Reading mutations in a minibinder against Regulator

The target is Regulator: MTDDAIESRLRSNPFFAGLEPEDLPRLASRATWRTVPANGIVFEHGDRAGSFFLLCEGAIVIEVPAISGPSLEVQRLGPGDVLGWSWLIPPYRWSFQARAEGETALIEFDGEAVREECERDPVFGYRVLKRFSSLMSERLEAARLKMMEEWNPPGFA

The starting binder: SMRIRREELLDKVKDVLGFKSEEEVEEFLSKNFGINFDDDEDNDEEVAEQLSILLRILALIFV

Backbone model:
């Protein structure tokens, strides 16, 4: 698959379509296709978060691996989802493990290169950060709502 | 054992929230989330379940 195919996927995805048309080739030029086999590890907890991803095909399970007993599934991502904002903010580390459930196709962005480009071109950087700030805000609101539901229910002491 | 599971999950919560010691994270969770960390093995399954719920919530933020 080519940079043109990557750019086309970005243009059709609502997260990336919120950027300016000139931003998409810049992101695509810093991205590659990645195929992960079933049960393949995309990243492990504690790994340097030097990338972010667009899930194109398949599914990703976010989990806490266990030494004894089953791994704890904490989140699940499907096609169209953007995976990862930890590349933007120190300490640049993944807090969880990401595993492909079935064969999975990702677009992997070089987060360090993208961050450097944001520094060189603050207008581009503003647009990228605005999009990721919205993602982080959505994640925070979802967490807030889930916390309100879970920590005030019957049966918890 | 369930105590090992509880301890694994607590260590993960400590790491995700950035606490430096088990004592600090236990105090925080006890005070703010009402989790009982007494050394009573009868309590281990409930604590592990509470920590699992918390980790699912934290994963919405940290991924």
């Amino acid at each position: 698959m080519t940079d043109d195919a990557i750019e086309s996927r970005l243009r059709s995805n609502p997260f990336f379509a919120g950027l300016e048309p000139e931003d998409l080739p810049r992101l695509a030029s810093r991205a590659t296709w990645r195929t992960v086999p079933a049960n393949g590890i995309v990243f492990e907890h504690g790994d340097r978060a030097g990338s972010f991803f667009l899930l194109c095909e398949g599914a990703i399970v976010i989990e806490v691996p266990a030494i004894s007993g089953p791994s704890l599934e904490v989140q699940r991502l499907g096609p169209g989802d953007v995976l990862g904002w930890s590349w933007l903010i120190p300490p640049y580390r993944w807090s969880f493990q990401a595993r492909a459930e079935g064969e999975t196709a990702l677009i992997e962005f070089d987060g360090e290169a993208v961050r450097e480009e944001c520094e060189r071109d603050p207008v581009f950087g503003y647009r990228v950060l605005k999009r990721f700030s919205s993602l982080m805000s959505e994640r925070l609101e979802a967490a807030r709502l889930k916390m309100m539901e879970e920590w005030n229910p019957p049966g918890f002491a | 054992s369930m105590r090992i599971r509880r301890e694994e999950l607590l260590d993960k919560v400590k790491d995700v929230l950035g606490f430096k010691s088990e004592e600090e994270v236990e105090e925080f969770l006890s005070k703010n989330f009402g989790i009982n960390f007494d050394d009573d093995e009868d309590n281990d399954e409930e604590v592990a379940e509470q920590l699992s719920i918390l980790l699912r919530i934290l994963a919405l933020i940290f991924v």

All structures here are predicted, and every binding outcome is computed from those models rather than measured.

Q: What does Ala59Gly, in the binder's third helix, do to the starting design?

A: It is predicted to strengthen binding and becomes the baseline. Alanine lies against target Val74 and Phe96; glycine gives up that packing and hydrogen-bonds through its backbone to target Gln75. Removing the methyl group may let the helix approach the target's strand more closely, although binder Val63 loses contact with target Phe96 and Arg139.

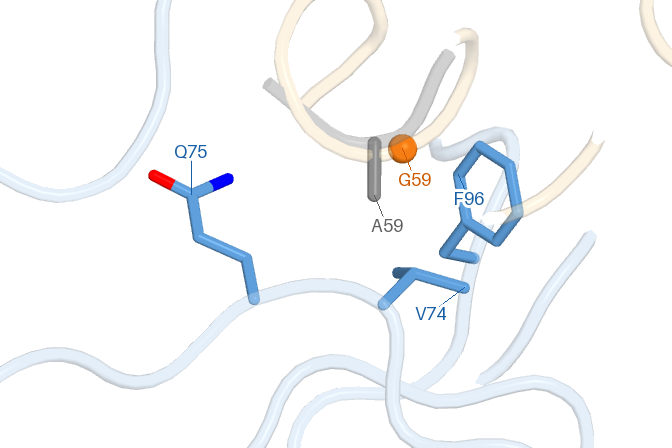
Ala59Gly beside target Val74, Gln75 and Phe96, with the old side chain gray, the new one orange and target residues blue. These views use one predicted model apiece and draw its polar contacts as dashes; the description keeps to bonds found in a majority of the models.

Q: How does Arg5Val, in the binder's first helix, fare?

A: The modelled interaction gets weaker. Arginine rests on target Pro70 and hydrogen-bonds to its backbone, whereas the short, nonpolar valine only grazes target Ser68. Binder Glu8 also loses contacts along target Ala66 to Ser68, suggesting a looser hold on this whole loop.

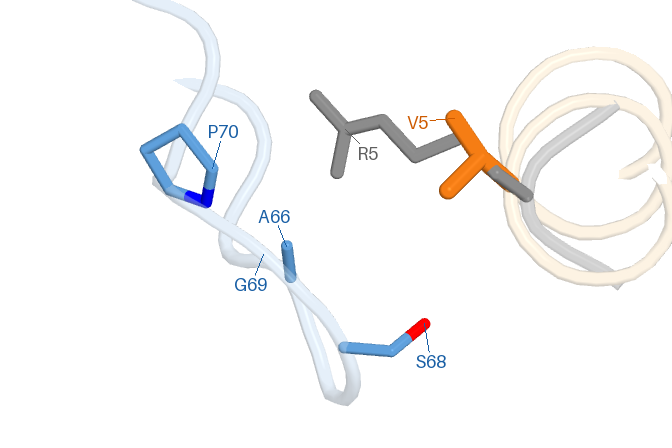
Arg5Val with target Ala66, Ser68, Gly69 and Pro70.

Q: What about Phe33Trp + Gln50Phe + Leu60Ala, in the binder's second and third helices?

A: This mutant ranks lower. Both new aromatic rings keep their predecessors' contact with target Trp151 and add Pro153. Alanine at binder position 60 still meets target Ala142, Ala143 and Lys146 but falls short of Gln75. That loss could matter, though the three mutations cannot be judged separately.

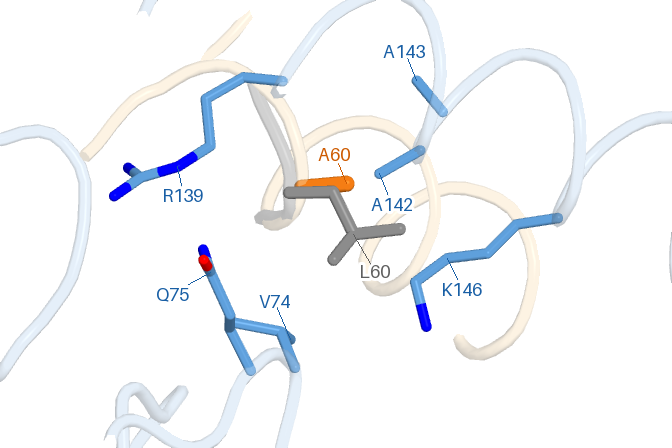
Leu60Ala with target Gln75, Ala142, Ala143 and Lys146.

Q: What happens with Leu60Tyr alone?

A: Predicted affinity decreases. Like leucine, tyrosine packs against Ala142, Ala143 and Lys146 on the target's helix, but it misses Gln75 on the neighbouring strand. A broad, rigid ring may be poorly shaped to span the two.

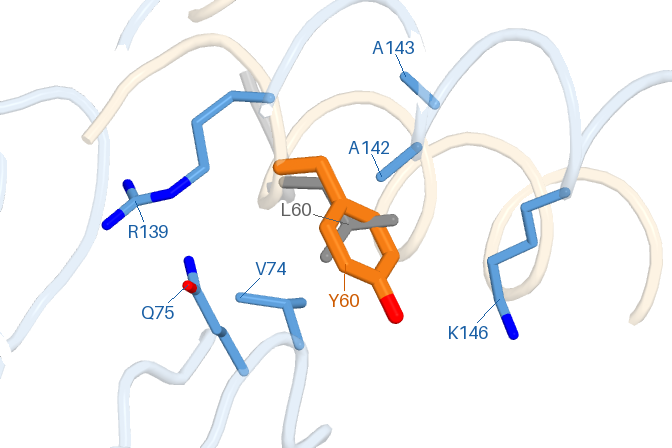
Leu60Tyr with target Gln75, Ala142, Ala143 and Lys146.

Q: How does the binder respond to Phe33Thr + Ile57Leu + Leu58Lys?

A: The modelled interaction gets much weaker. Threonine loses phenylalanine's contact with target Trp151, and binder Ile35 and Gln50 leave that ring too. Leucine at position 57 keeps isoleucine's partners, target Ala143, Lys146 and Met147. Lysine at 58 brings a charged side chain against target Phe96, which leucine only brushes. Either the uncovered tryptophan or a charge in nonpolar surroundings could be costly.

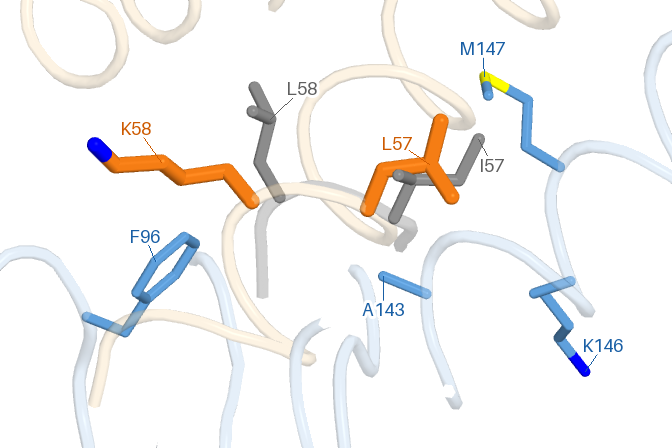
Ile57Leu + Leu58Lys with target Phe96, Ala143, Lys146 and Met147.

Q: What is the effect of Val63Trp, at the binder's C-terminus?

A: It is predicted to weaken binding. Valine packs against target Ile62; tryptophan also reaches Gln75, Leu77, Leu83 and Arg139, and keeps a backbone hydrogen bond with target Trp85. However, the bond from binder Gly59 to target Gln75 disappears. The bulky ring may gain its extra contacts by disturbing the helix's fit.

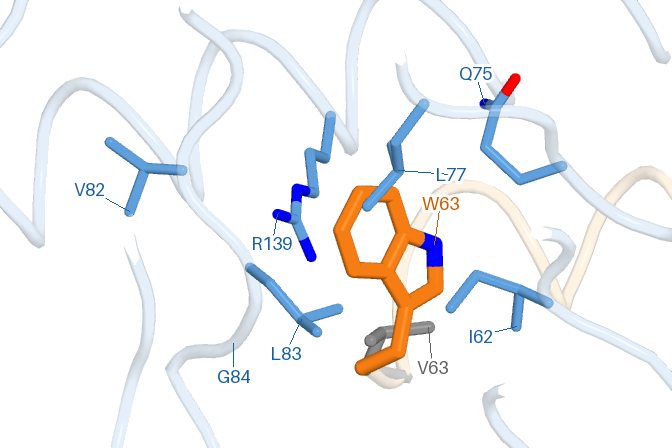
Val63Trp with target Ile62, Gln75, Leu77, Leu83 and Arg139.

Q: Where does Gly59Asn rank against the baseline?

A: It ranks far lower. In place of glycine's backbone bond, asparagine hydrogen-bonds to target Gln75 and the Val74 backbone, and packs against Val74 and Phe96. Meanwhile binder Leu60 loses target Gln75, and binder Ile61 loses its backbone bond to target Trp85. With glycine ahead of both alanine and asparagine, the likely reason is that there is little room for a side chain.

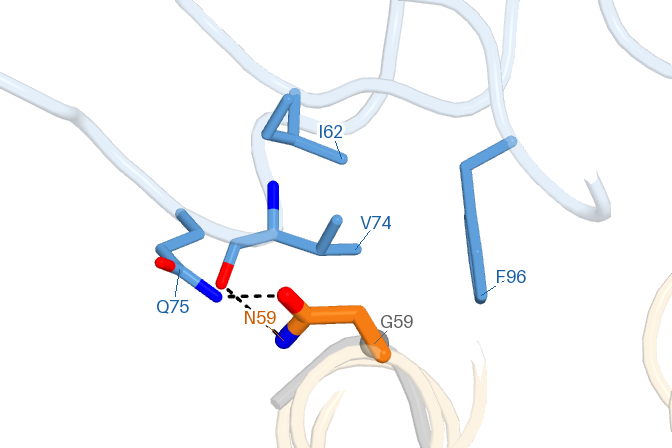
Gly59Asn with target Ile62, Val74, Gln75 and Phe96.

Q: What follows from Ile57Ala, in the binder's third helix?

A: Predicted affinity is essentially unchanged, so the baseline stays. Alanine retains target Ala143 and Met147 while letting go of Lys146. Isoleucine's extra bulk seems dispensable, though a new salt bridge between binder Arg56 and target Glu150 may compensate.

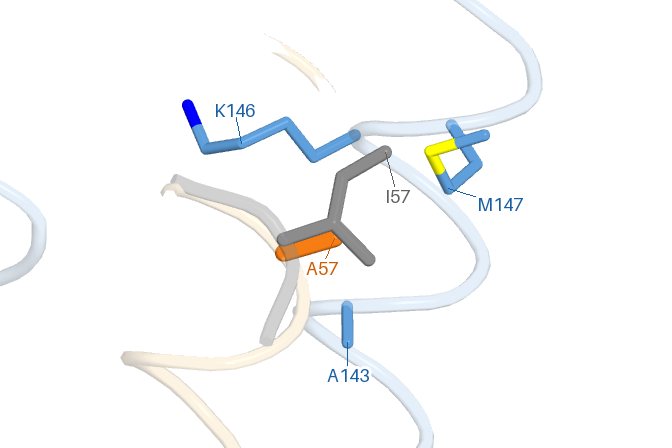
Ile57Ala with target Ala143, Lys146 and Met147.

Q: How does Gln50Asn, earlier in that helix, compare?

A: It ranks about level and is not kept. Both amide side chains lie against target Trp151, so shortening this one by a carbon appears to matter little.

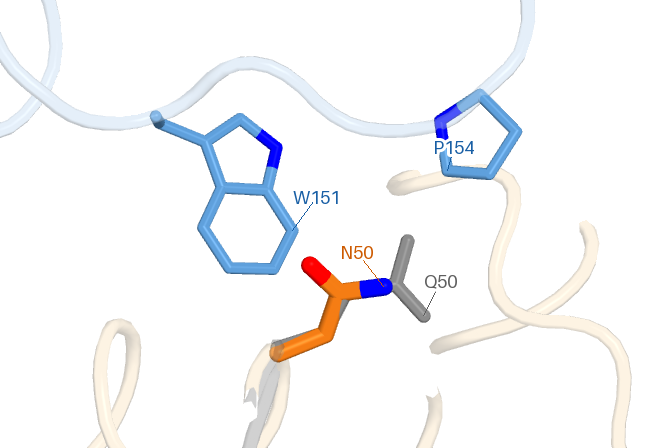
Gln50Asn with target Trp151 and Pro154.

Q: What does Ile4Thr do near the binder's N-terminus?

A: The modelled interaction stays much the same, as does the baseline. Isoleucine packs against target Ser68, which the smaller, more polar threonine scarcely reaches. This peripheral contact probably contributes little.

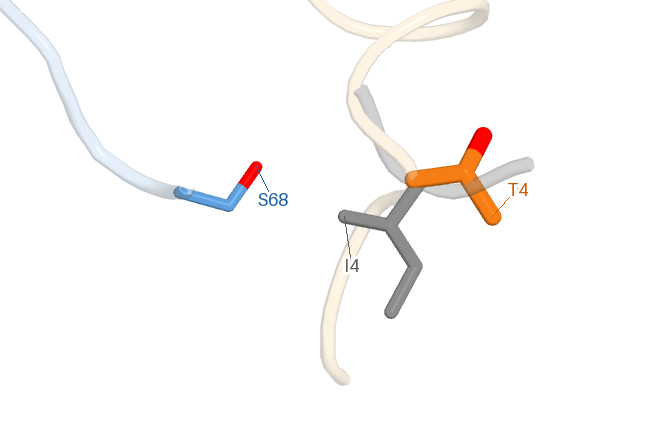
Ile4Thr beside target Ser68.

Q: What is the outcome of Lys12Phe, in the binder's first helix?

A: Predicted affinity increases, and this mutant becomes the baseline. Lysine hydrogen-bonds to target His45 and the Ser95 backbone while lying against Val64 and Phe96. Phenylalanine forfeits those bonds but packs against target His45, Val64, Pro65 and Phe96. A ring plausibly suits this largely nonpolar patch better than a charged chain. Nearby, binder Arg5 trades its hydrogen bond to target Pro70 for one to Ser68.

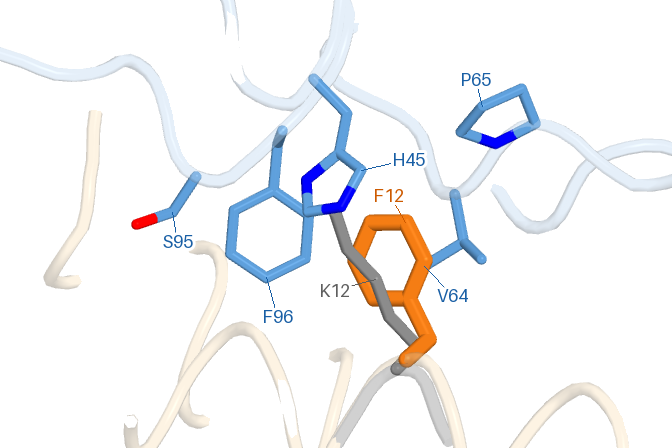
Lys12Phe with target His45, Val64, Pro65, Ser95 and Phe96.

Q: How does Glu8Ser + Ser52Trp + Arg56Tyr fare in the binder's first and third helices?

A: The combination is predicted to weaken binding sharply. Glutamate's packing and hydrogen bonds along target Ala66 to Ser68 vanish with serine. Tryptophan at position 52 meets target Leu72, as the original serine does. Tyrosine at 56 keeps target Val74 and adds Lys146, but cannot replace arginine's salt bridge to Glu150. The lost polar contacts are plausible causes, though no single mutation can be blamed.

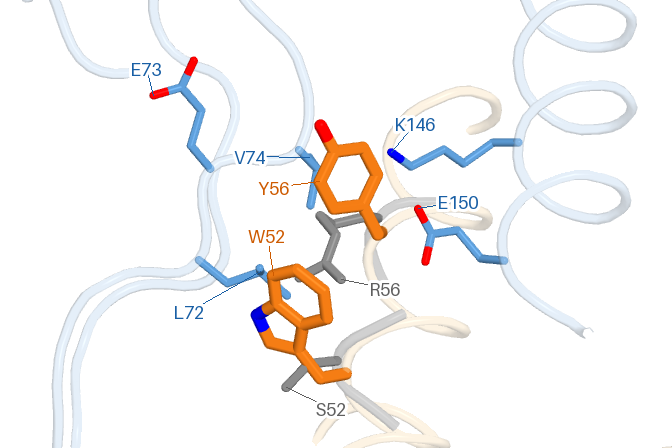
Ser52Trp + Arg56Tyr with target Leu72, Val74, Lys146 and Glu150.

Q: What becomes of the binder with Val16Asn + Leu55Trp + Arg56Leu?

A: It ranks far lower, and the prediction finds no reliable way to place it on the target. In the baseline, binder Val16 contacts target Ser95 and Phe96, binder Leu55 nestles against target Val64, Leu72 and Phe96, and binder Arg56 meets target Val74 and Glu150. Added polarity, crowding and a lost charge could each contribute, but there are no trustworthy new contacts to tell them apart.

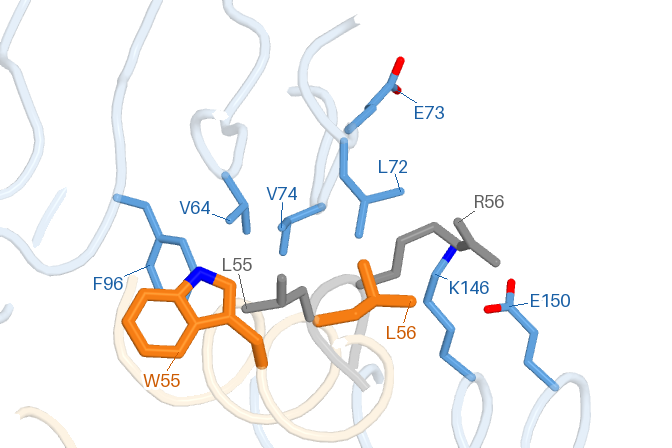
Leu55Trp + Arg56Leu with target Val64, Leu72, Val74, Phe96 and Glu150.

Q: What about Ile53Arg + Leu54Phe + Val63Met, in the binder's third helix and tail?

A: The modelled interaction gets stronger, and all three mutations enter the baseline. Arginine replaces isoleucine's packing on target Glu150 and Trp151 with a salt bridge to Glu150. Position 54 only skims target Trp151, before and after. Methionine keeps valine's contact with target Ile62, exchanges Leu83 for Gln75, Leu77 and Arg139, and makes backbone hydrogen bonds with Gly84 and Arg139 instead of Trp85. Its flexible chain may fit where tryptophan's ring is awkward, but the credit belongs to the group.

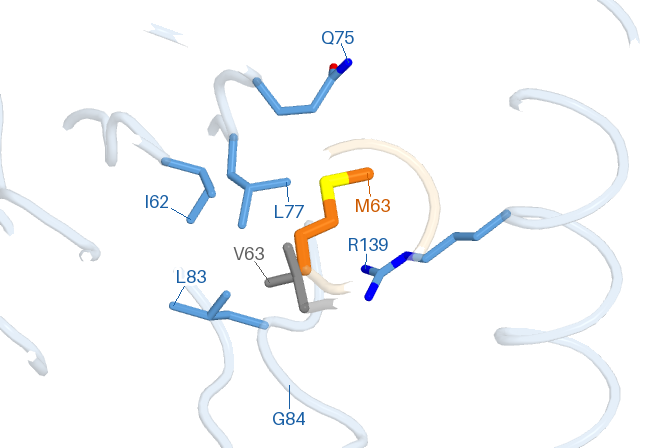
Val63Met with target Ile62, Gln75, Leu77, Gly84 and Arg139.

Q: What does Glu8His do in the binder's first helix?

A: Predicted affinity holds roughly steady, and the baseline keeps glutamate. Both residues pack against target Ile67, but histidine hydrogen-bonds to the target's Pro65 backbone instead of Ser68. A polar group that reaches this loop may matter more than a negative charge.

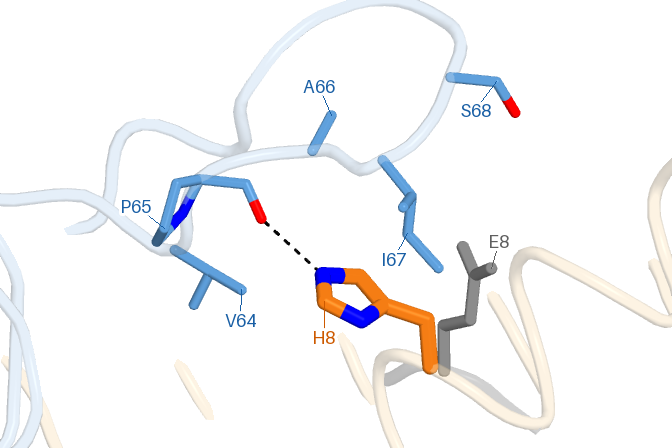
Glu8His with target Pro65, Ile67 and Ser68.

Q: How does Ile61Lys, late in the binder's third helix, compare?

A: Predicted affinity decreases greatly. The backbone hydrogen bond to target Trp85 survives, while the side chain shifts from target Ala143 to Leu140. The contacts alone hardly explain so large a drop; a reasonable inference is that lysine's charge sits in a hydrophobic spot without a partner.

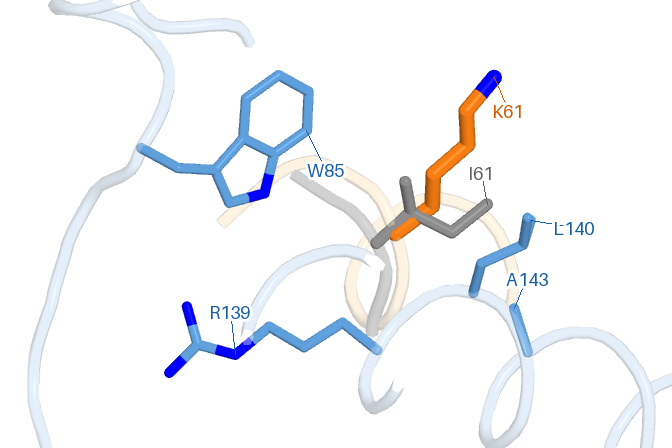
Ile61Lys with target Trp85, Arg139, Leu140 and Ala143.

Q: What happens with Leu60Glu next door?

A: The mutant ranks about the same and is not adopted. Glutamate retains leucine's packing against target Ala142, Ala143 and Lys146, hydrogen-bonds to Gln75 and forms a salt bridge with Lys146. These partners may just repay the cost of taking a charge out of water.

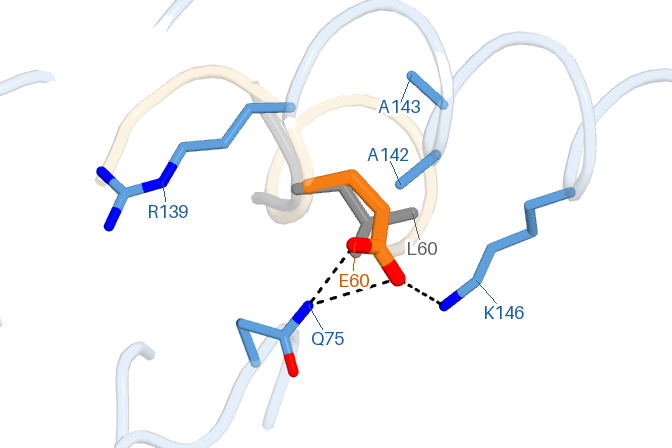
Leu60Glu with target Gln75, Ala142, Ala143 and Lys146.

Q: And what is the result of Leu60Met?

A: The modelled interaction hardly changes, so leucine stays. Methionine touches the same target residues: Gln75, Ala142, Ala143 and Lys146. The substitutions tolerated here both keep contact with Gln75, while the lower-ranked alanine and tyrosine mutants lose it, which hints that spanning helix and strand is what counts.

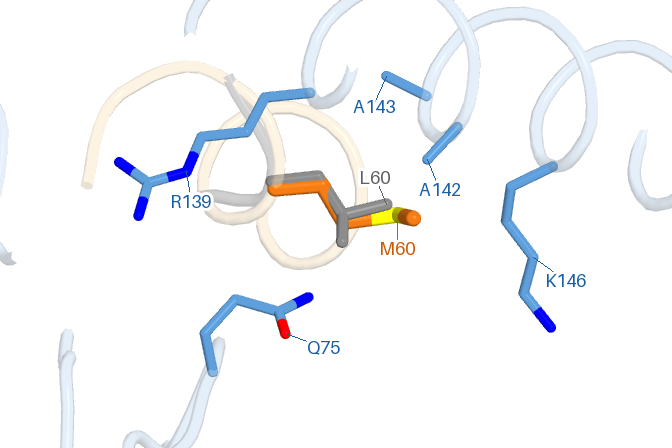
Leu60Met with target Gln75, Ala142, Ala143 and Lys146.

The best design overall carries Lys12Phe + Ile53Arg + Leu54Phe + Ala59Gly + Val63Met. It ranks far higher than the start, and its interface is predicted with confidence.

Its sequence is: SMRIRREELLDFVKDVLGFKSEEEVEEFLSKNFGINFDDDEDNDEEVAEQLSRFLRILGLIFM

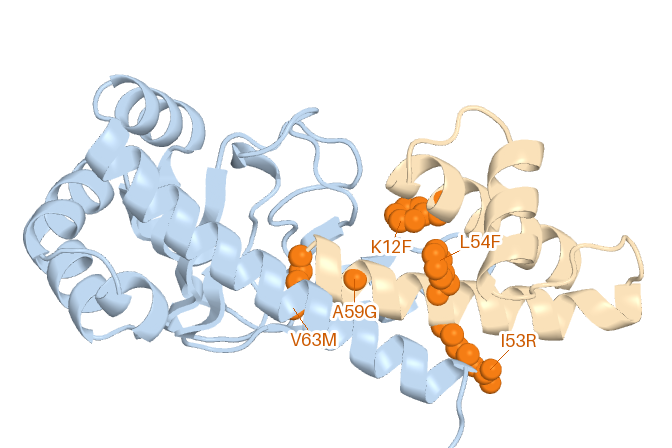
The final complex, with the target pale blue, the binder pale orange and side chains that differ from the start as orange spheres.

The predictions favor a binder whose third helix sits closely between the target's strands and helix. That means glycine at binder position 59, a medium-sized side chain at 60 that reaches target Gln75, and nonpolar isoleucine at 61 against target Ala143. They also favor phenylalanine at binder position 12, on the patch around target Val64 and Phe96, and long polar residues at 5 and 8 to engage the target loop from Pro65 to Pro70.

With less certainty, since these positions are tested only in combination, the models favor keeping binder Val16, Leu55 and Leu58 near target Phe96, and binder Phe33 on target Trp151. The same caution applies to binder Arg53 opposite target Glu150, binder Arg56 along target Val74, and binder Met63 near target Ile62 and Leu77. Binder positions 4, 50 and 57 tolerate the smaller residues tried.

On the binder, the predictions argue against a side chain at 59, lysine at 61, valine at 5 and large rings at 60 or 63. Extra contacts at one position seem to bring little benefit when they cost the neighbouring residues their fit.